# Substitutions in a minibinder against a YCII-related protein

The target was a YCII-related domain-containing protein from Bacteroidota.

Target sequence: MKKLLIILLLFSGMLAQAQKEDREMTYKEGDVEFHMKMFYMLIFIRGDQSEEFSEKQLFDMQNEHLAHINEMAEAGAVLMAGPFGGDGEKRGILIFDVDTEAEVVEWMKGDPFIQNGRLTYEIHSWWTEKGKCLF

Starting binder: SRRFILFFPRNFDGNDNPDLILEISRDDDGPDYDLSATKREDDGEYSEPKTYNFNDDDDELVDIATATLDGEDYYVLFDPKTKRLELEER

Backbone model:
């Protein structure tokens, strides 16, 4: 009884810490230390509603879509954005530096392509090494 | 510094390689933004980036590209105050 209760408490503590988004960890591989941080990767996915708009209407919606992404970047919520090349279902990504997936969902309510169904998305936890740069 | 890259695809549904690549960045130490614009040329190659420096008080529109939408030709202008694109006929 007492050992089972301790196991349940530890498991509950692990779940709470995971839900608090323990987004940093360090692990060793041999003599090398890796300092890791988790970000949320949002993948934009093609929705069904593109055929109802003129090119000028699409330009205006694209402008607002990009303005909202810039707003998130200026707030420090989005660190990177970019489209995928090619003609696939996945259209692009955002990298979020926020504490919870729910915060990503809340931010995305302001995207006009999400609002009108032209895009949808999926969210993934994405771990990478701190201090690495693409450029 | 904070950097953000925006893409503006020709068909505006994101299916093709972009015709216009925009980057908006801000140095940590300064009040200014940089807009870097790279366009796709007629031969399919991307141009050298052109950089435009702005601050929050600038309101002069900057001609950065052209587009044909619904059979009409436009200048694509960047508004530094709103950080949005605008269209001007011909």
């Amino acid at each position: 009884m007492k050992k089972l209760l301790i196991i349940l408490l530890l498991f509950s503590g692990m779940l709470a810490q995971a839900q608090k988004e323990d987004r940093e960890m360090t692990y060793k591989e041999g003599d090398v230390e890796f300092h890791m941080k988790m970000f949320y990767m949002l993948i934009f996915i093609r929705g069904d509603q593109s055929e109802e708009f003129s090119e000028k209407q699409l330009f205006d919606m694209q402008n607002e879509h990009l303005a909202h992404i810039n707003e998130m970047a200026e707030a420090g919520a989005v660190l990177m954005a970019g489209p995928f090349g090619g003609d696939g279902e996945k259209r692009g990504i955002l990298i979020f530096d926020v504490d919870t997936e729910a915060e990503v969902v809340e931010w995305m309510k302001g995207d006009p392509f999400i609002q009108n169904g032209r895009l949808t998305y999926e969210i993934h936890s994405w771990w990478t090494e701190k201090g690495k740069c693409l450029f | 510094s904070r950097r953000f890259i925006l893409f503006f695809p020709r068909n505006f549904d994101g299916n093709d390689n972009p015709d216009l690549i925009l980057e908006i960045s801000r140095d940590d130490d300064g009040p200014d933004y940089d807009l870097s614009a790279t366009k796709r040329e007629d031969d399919g190659e991307y141009s050298e980036p052109k950089t435009y420096n702005f601050n929050d008080d600038d309101d002069e529109l900057v001609d950065i590209a052209t587009a044909t939408l619904d059979g009409e030709d436009y200048y694509v202008l960047f508004d530094p105050k709103t950080k949005r694109l605008e269209l001007e006929e011909r």

All structures were modelled, and each change's effect on binding was computed rather than measured.

## The binder's first strand and its neighbours

The first design, F4→W with I5→S in strand 1, was predicted to improve binding and became the parent sequence. W4 kept phenylalanine's contact with target A73 and added a hydrogen bond to target N70, which a phenyl ring cannot donate. I5 had only grazed target A81, whereas S5 paired with its backbone. Either substitution may have helped.

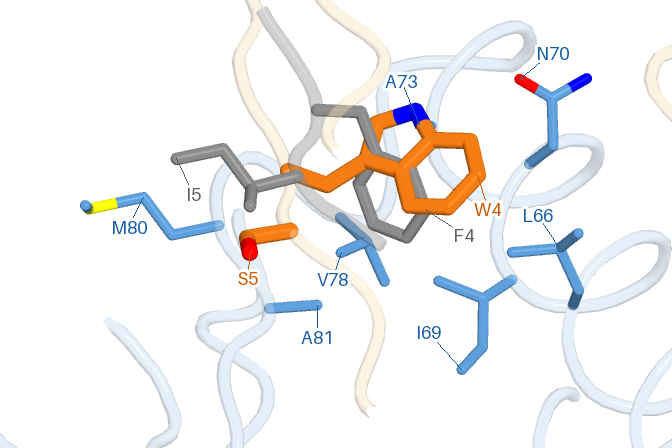
F4→W and I5→S near target N70, A73 and A81, with old side chains gray, new ones orange and target residues blue. Each close-up shows one of several predicted models, with close polar atoms joined by dashes; the text goes by what most predictions agree on, which may be fewer bonds.

P9→Y in strand 1 with Y74→E in strand 6 ranked about level and was not kept. Both sites had been marginal contacts. Y9 lay against target Q62 and L66 and hydrogen-bonded to N63, while the glutamate paired with target K56. Losses of binder F8's packing and R26's salt bridge may have offset these gains.

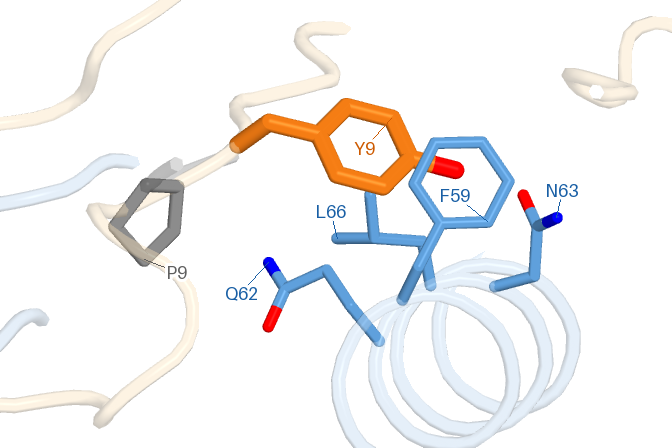
P9→Y beside target Q62, N63 and L66.

N11→S, in the loop after strand 1, left predicted binding essentially unchanged and was not adopted. Neither residue made steady contact with the target.

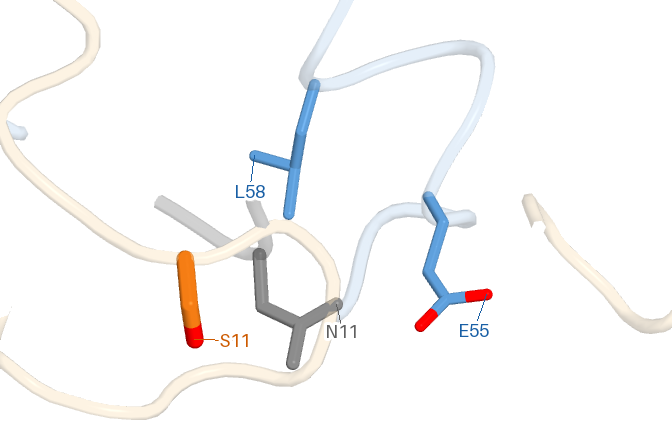
N11→S with target E55 and L58.

R3→V in strand 1 with L85→D in strand 7 ranked far lower and was dropped. R3 had rested on target F135, and L85 on target F59. The variant could not be placed reliably, so its contacts were unknown, although burying a carboxylate against F59 would plausibly be costly.

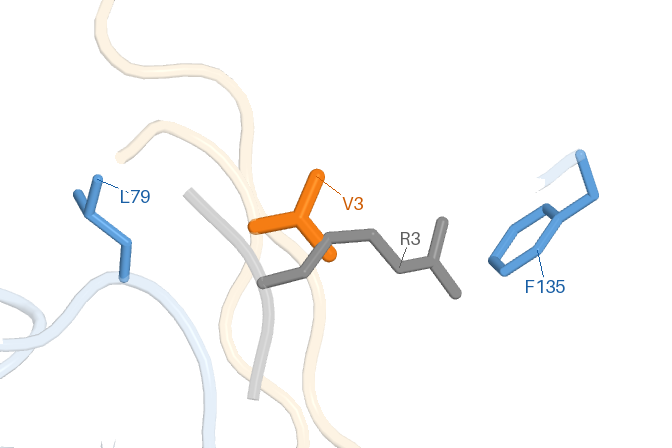
R3→V overlaid on the parent's pose, near target L79 and F135.

R2→P, in the N-terminal loop, ranked higher and was carried forward. Proline gave up arginine's hydrogen bond to the target A73 backbone and made no steady contact itself. The binder shifted, however: its W4 took over that bond and reached target L79, and its R3 formed a salt bridge with target E74. The benefit therefore seemed indirect.

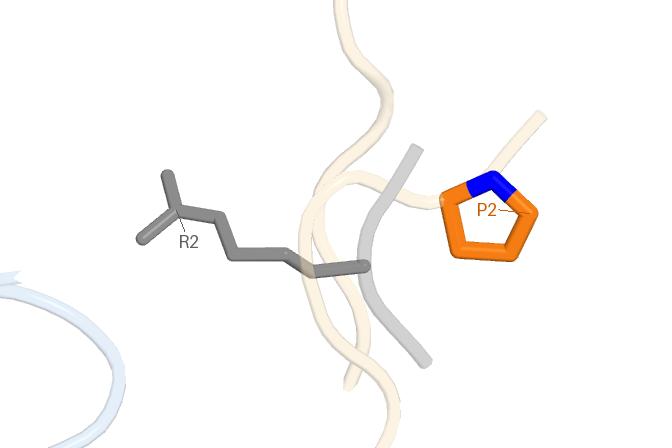
R2→P, with the old binder overlaid on the new pose.

Combining F7→M in strand 1 with K83→H in strand 7 was predicted to impair binding, so the parent sequence stood. M7 still met target P83 but lost the backbone pairing with A81. Histidine, shorter and mostly neutral, lost lysine's salt bridge to target E74 and most contact with target N70. Either loss could have mattered.

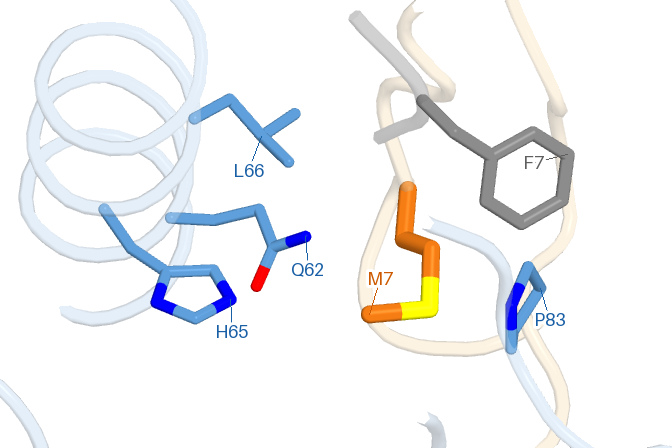
F7→M near target H65 and P83, with the old binder overlaid on the new pose.

F8→V in strand 1 with R26→Y in strand 2 ranked much lower and was discarded. F8 had covered target L66 and I69, while the smaller valine scarcely reached L66. Tyrosine reduced the salt bridge with target E74 to a hydrogen bond. The pose also moved, costing binder W4 its bond to target A73.

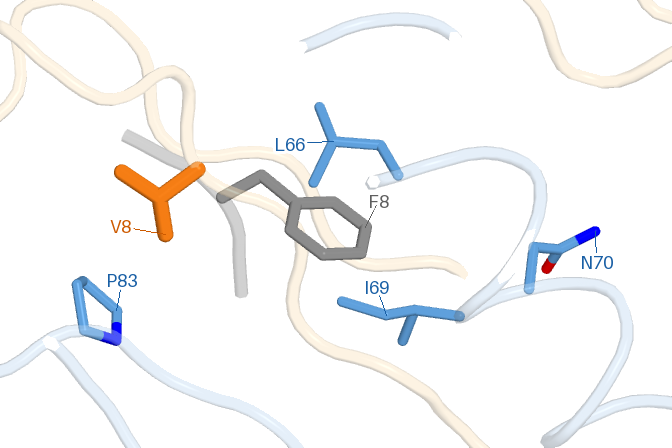
F8→V facing target L66 and I69.

S5→I with L6→I, both in strand 1, was predicted to impair binding greatly and was set aside. Position 5's backbone pairing slid from target L79 to A81. L6 had nestled among target I69, N70, A73, M80 and A81, whereas I6 met L66 instead. Adjacent β-branched residues may have displaced the strand.

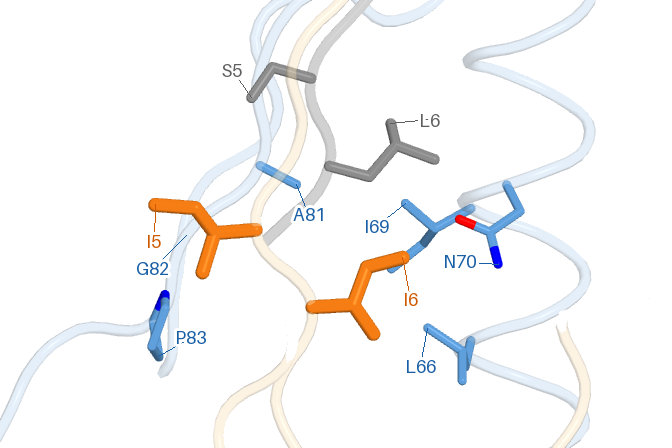
S5→I and L6→I near target L66, I69 and A81, with the old binder overlaid on the new pose.

## Around the loop after strand 1

D13→N in the loop with I24→S in strand 2 ranked far lower and was not retained. Position 13 traded a faint contact with target E55 for one with L58, and position 24 lost its slight touch on target N70. These changes explained little, though the binder shifted and its W4 lost contacts.

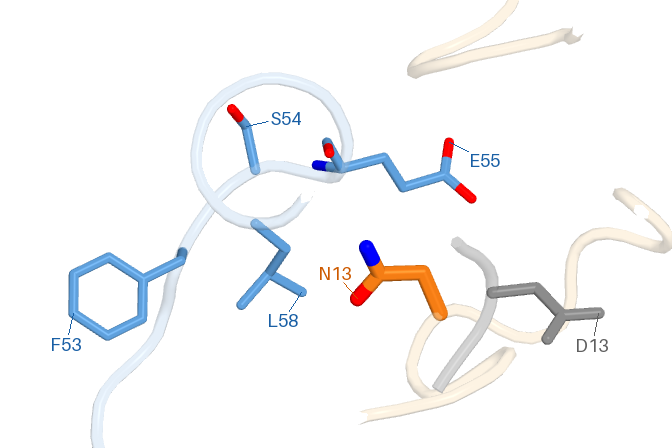
D13→N near target E55 and L58, with the old binder overlaid on the new pose.

R10→F with N11→S, where strand 1 meets the loop, was predicted to improve binding greatly and gave the new parent sequence. Arginine had leaned on target Q62 alone; phenylalanine also reached F59, N63 and L66, a surface suited to a nonpolar ring. Binder S11's backbone bonded to target Q62, and binder D16 paired with target R46. Since N11→S alone had been neutral earlier, F10 probably contributed most.

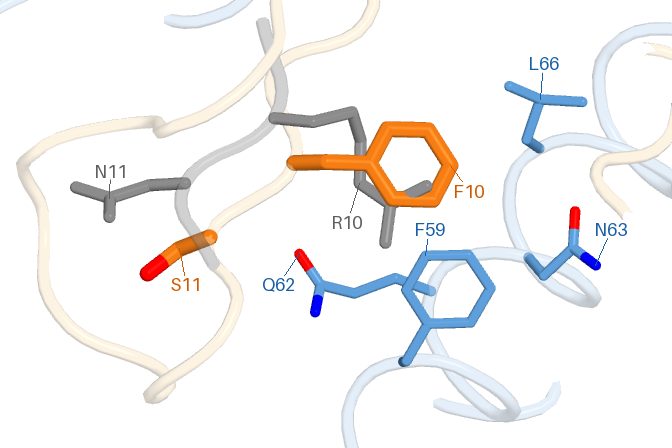
R10→F and N11→S beside target F59, Q62, N63 and L66.

L6→I in strand 1 with L85→M in strand 7 ranked about the same and was not kept. I6 held target I69, A73 and A81 but lost N70 and M80, while M85 preserved leucine's packing against target F59. Isoleucine was thus tolerated at position 6 in this setting, with serine beside it.

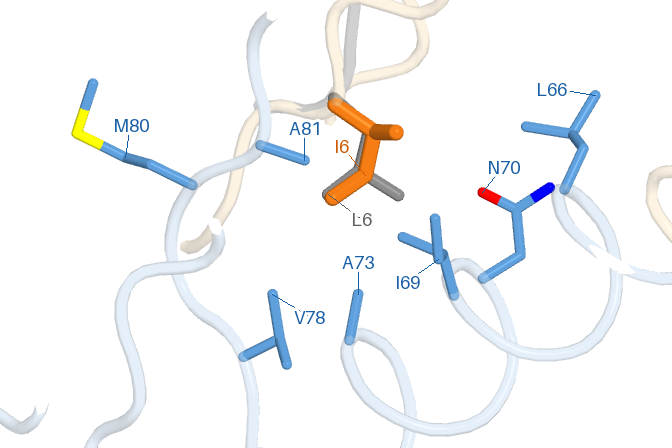
L6→I among target I69, A73 and A81.

The design with D13→S in the loop and R26→F in strand 2 ranked lower and was dropped. Position 13 stayed peripheral, but uncharged F26 could not replace arginine's salt bridge to target E74, a plausible cost. Binder F10 also lost target F59, and binder D16 lost target R46.

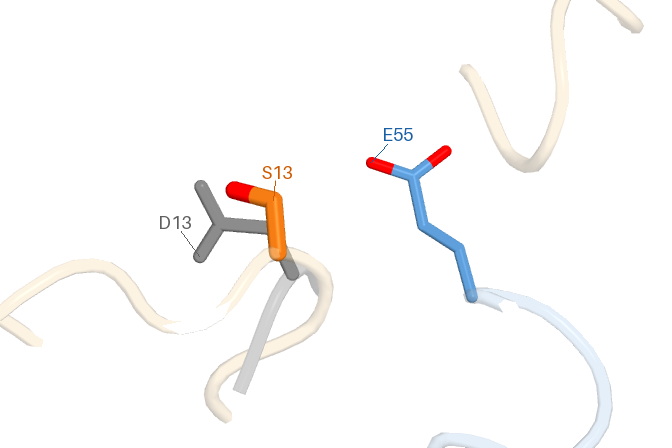
D13→S near target E55.

## Strands and loops facing target residues 55–69

D70→N in the loop after strand 5, with L85→F in strand 7, was predicted to improve binding, and both entered the parent sequence. Asparagine made fewer contacts but kept the backbone bond to target E55 and removed a negative charge beside it. The larger F85 retained target F59 and added L66. Reduced repulsion, broader packing or both may have been responsible.

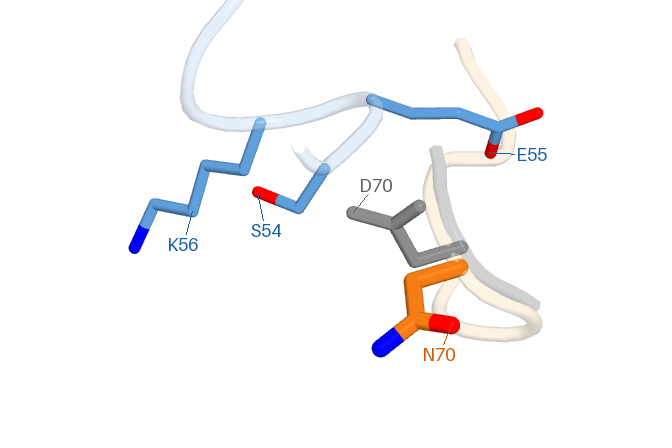
Binder D70→N beside target S54, E55 and K56.

F12→W in the loop after strand 1, with R84→E in strand 7, ranked lower and was discarded. Either ring at position 12 lay against target F59. E84 kept only target A67, losing arginine's contact with N63 and salt bridge to E64, which made the charge reversal the likelier cause.

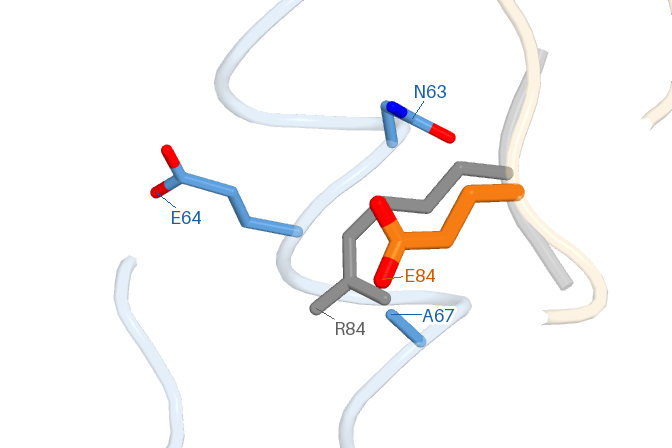
R84→E near target N63, E64 and A67.

Predicted binding barely moved with F7→N in strand 1 and L87→G in strand 7, and the parent sequence stayed. N7 lost the ring's contact with target P83 but kept the backbone pairing with A81. Glycine shed most of leucine's packing on target K56 and F59. Neither large side chain appeared essential.

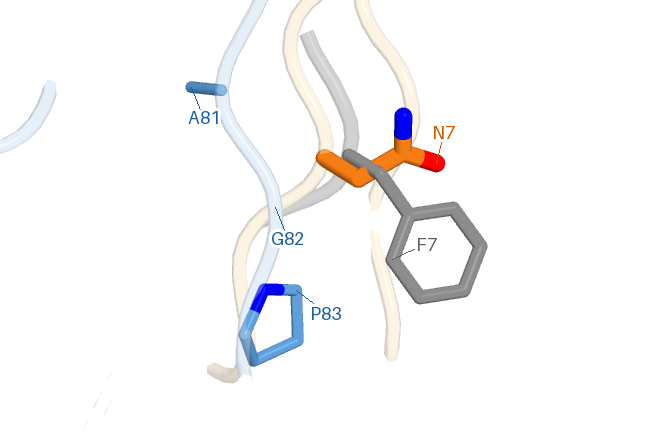
F7→N alongside target A81, G82 and P83.

F8→W in strand 1 with T68→E in strand 5 was predicted to impair binding and was not adopted. W8 kept target H65, L66 and I69 and exchanged Q62 for F44 and A81. Position 68 only brushed target E55, before and after. The contacts did not explain the decline, though crowding or charge repulsion was possible.

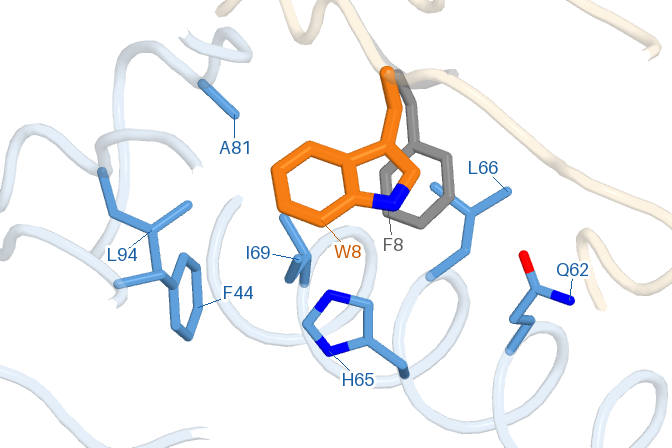
F8→W among target F44, H65, L66, I69 and A81.

D13→R in the loop after strand 1, with L87→F in strand 7, ranked lower and was set aside. Arginine removed a like charge near target E55 without forming a salt bridge, and F87 kept target F59 but lost K56. Binder D16 lost its salt bridges to target R46 and R91, perhaps outweighing any relief.

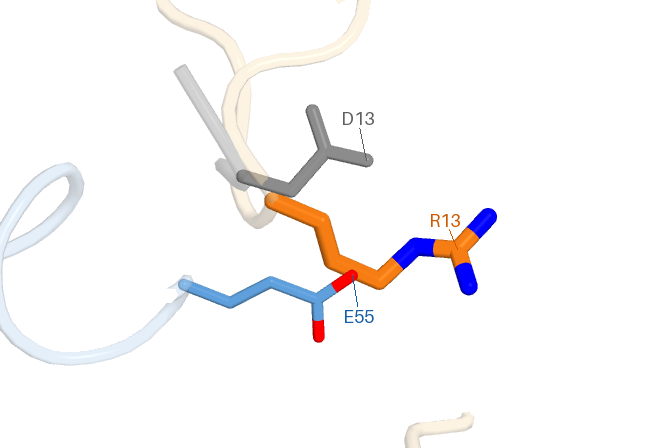
D13→R beside target E55.

## The whole interface

The best design carried R2→P, F4→W, I5→S, R10→F, N11→S, D70→N and L85→F. It ranked far higher than the start, with a confidently predicted interface.

Final binder: SPRWSLFFPFSFDGNDNPDLILEISRDDDGPDYDLSATKREDDGEYSEPKTYNFNDDDDELVDIATATLNGEDYYVLFDPKTKRFELEER

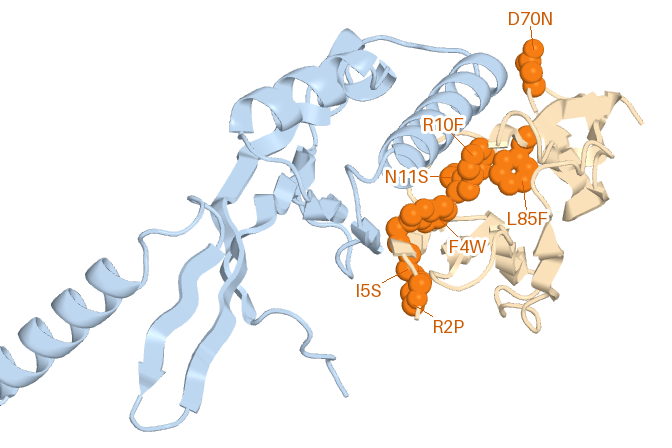
The final complex, with the target pale blue, the binder pale orange and substituted side chains as orange spheres.

The predictions favored a first strand whose backbone paired with target L79 and A81, preceded by proline at binder position 2. Its packing came from W4 against target A73, an aliphatic residue at 6, and phenylalanines at 8 and 10 along the target helix from F59 to I69. Binder position 85 suited a large hydrophobic side chain against target F59. Around this core, the favored design paired binder D16 with target R46 and R91, binder R26 with target E74, and binder R84 with target E64, and left binder position 70 neutral.

Most substitutions came in pairs, so individual preferences remained inferences. With that limit, the predictions favored avoiding acidic residues at binder positions 84 and 85, valine or tryptophan at 8, aromatic replacements for R26, and isoleucines at 5 and 6 together.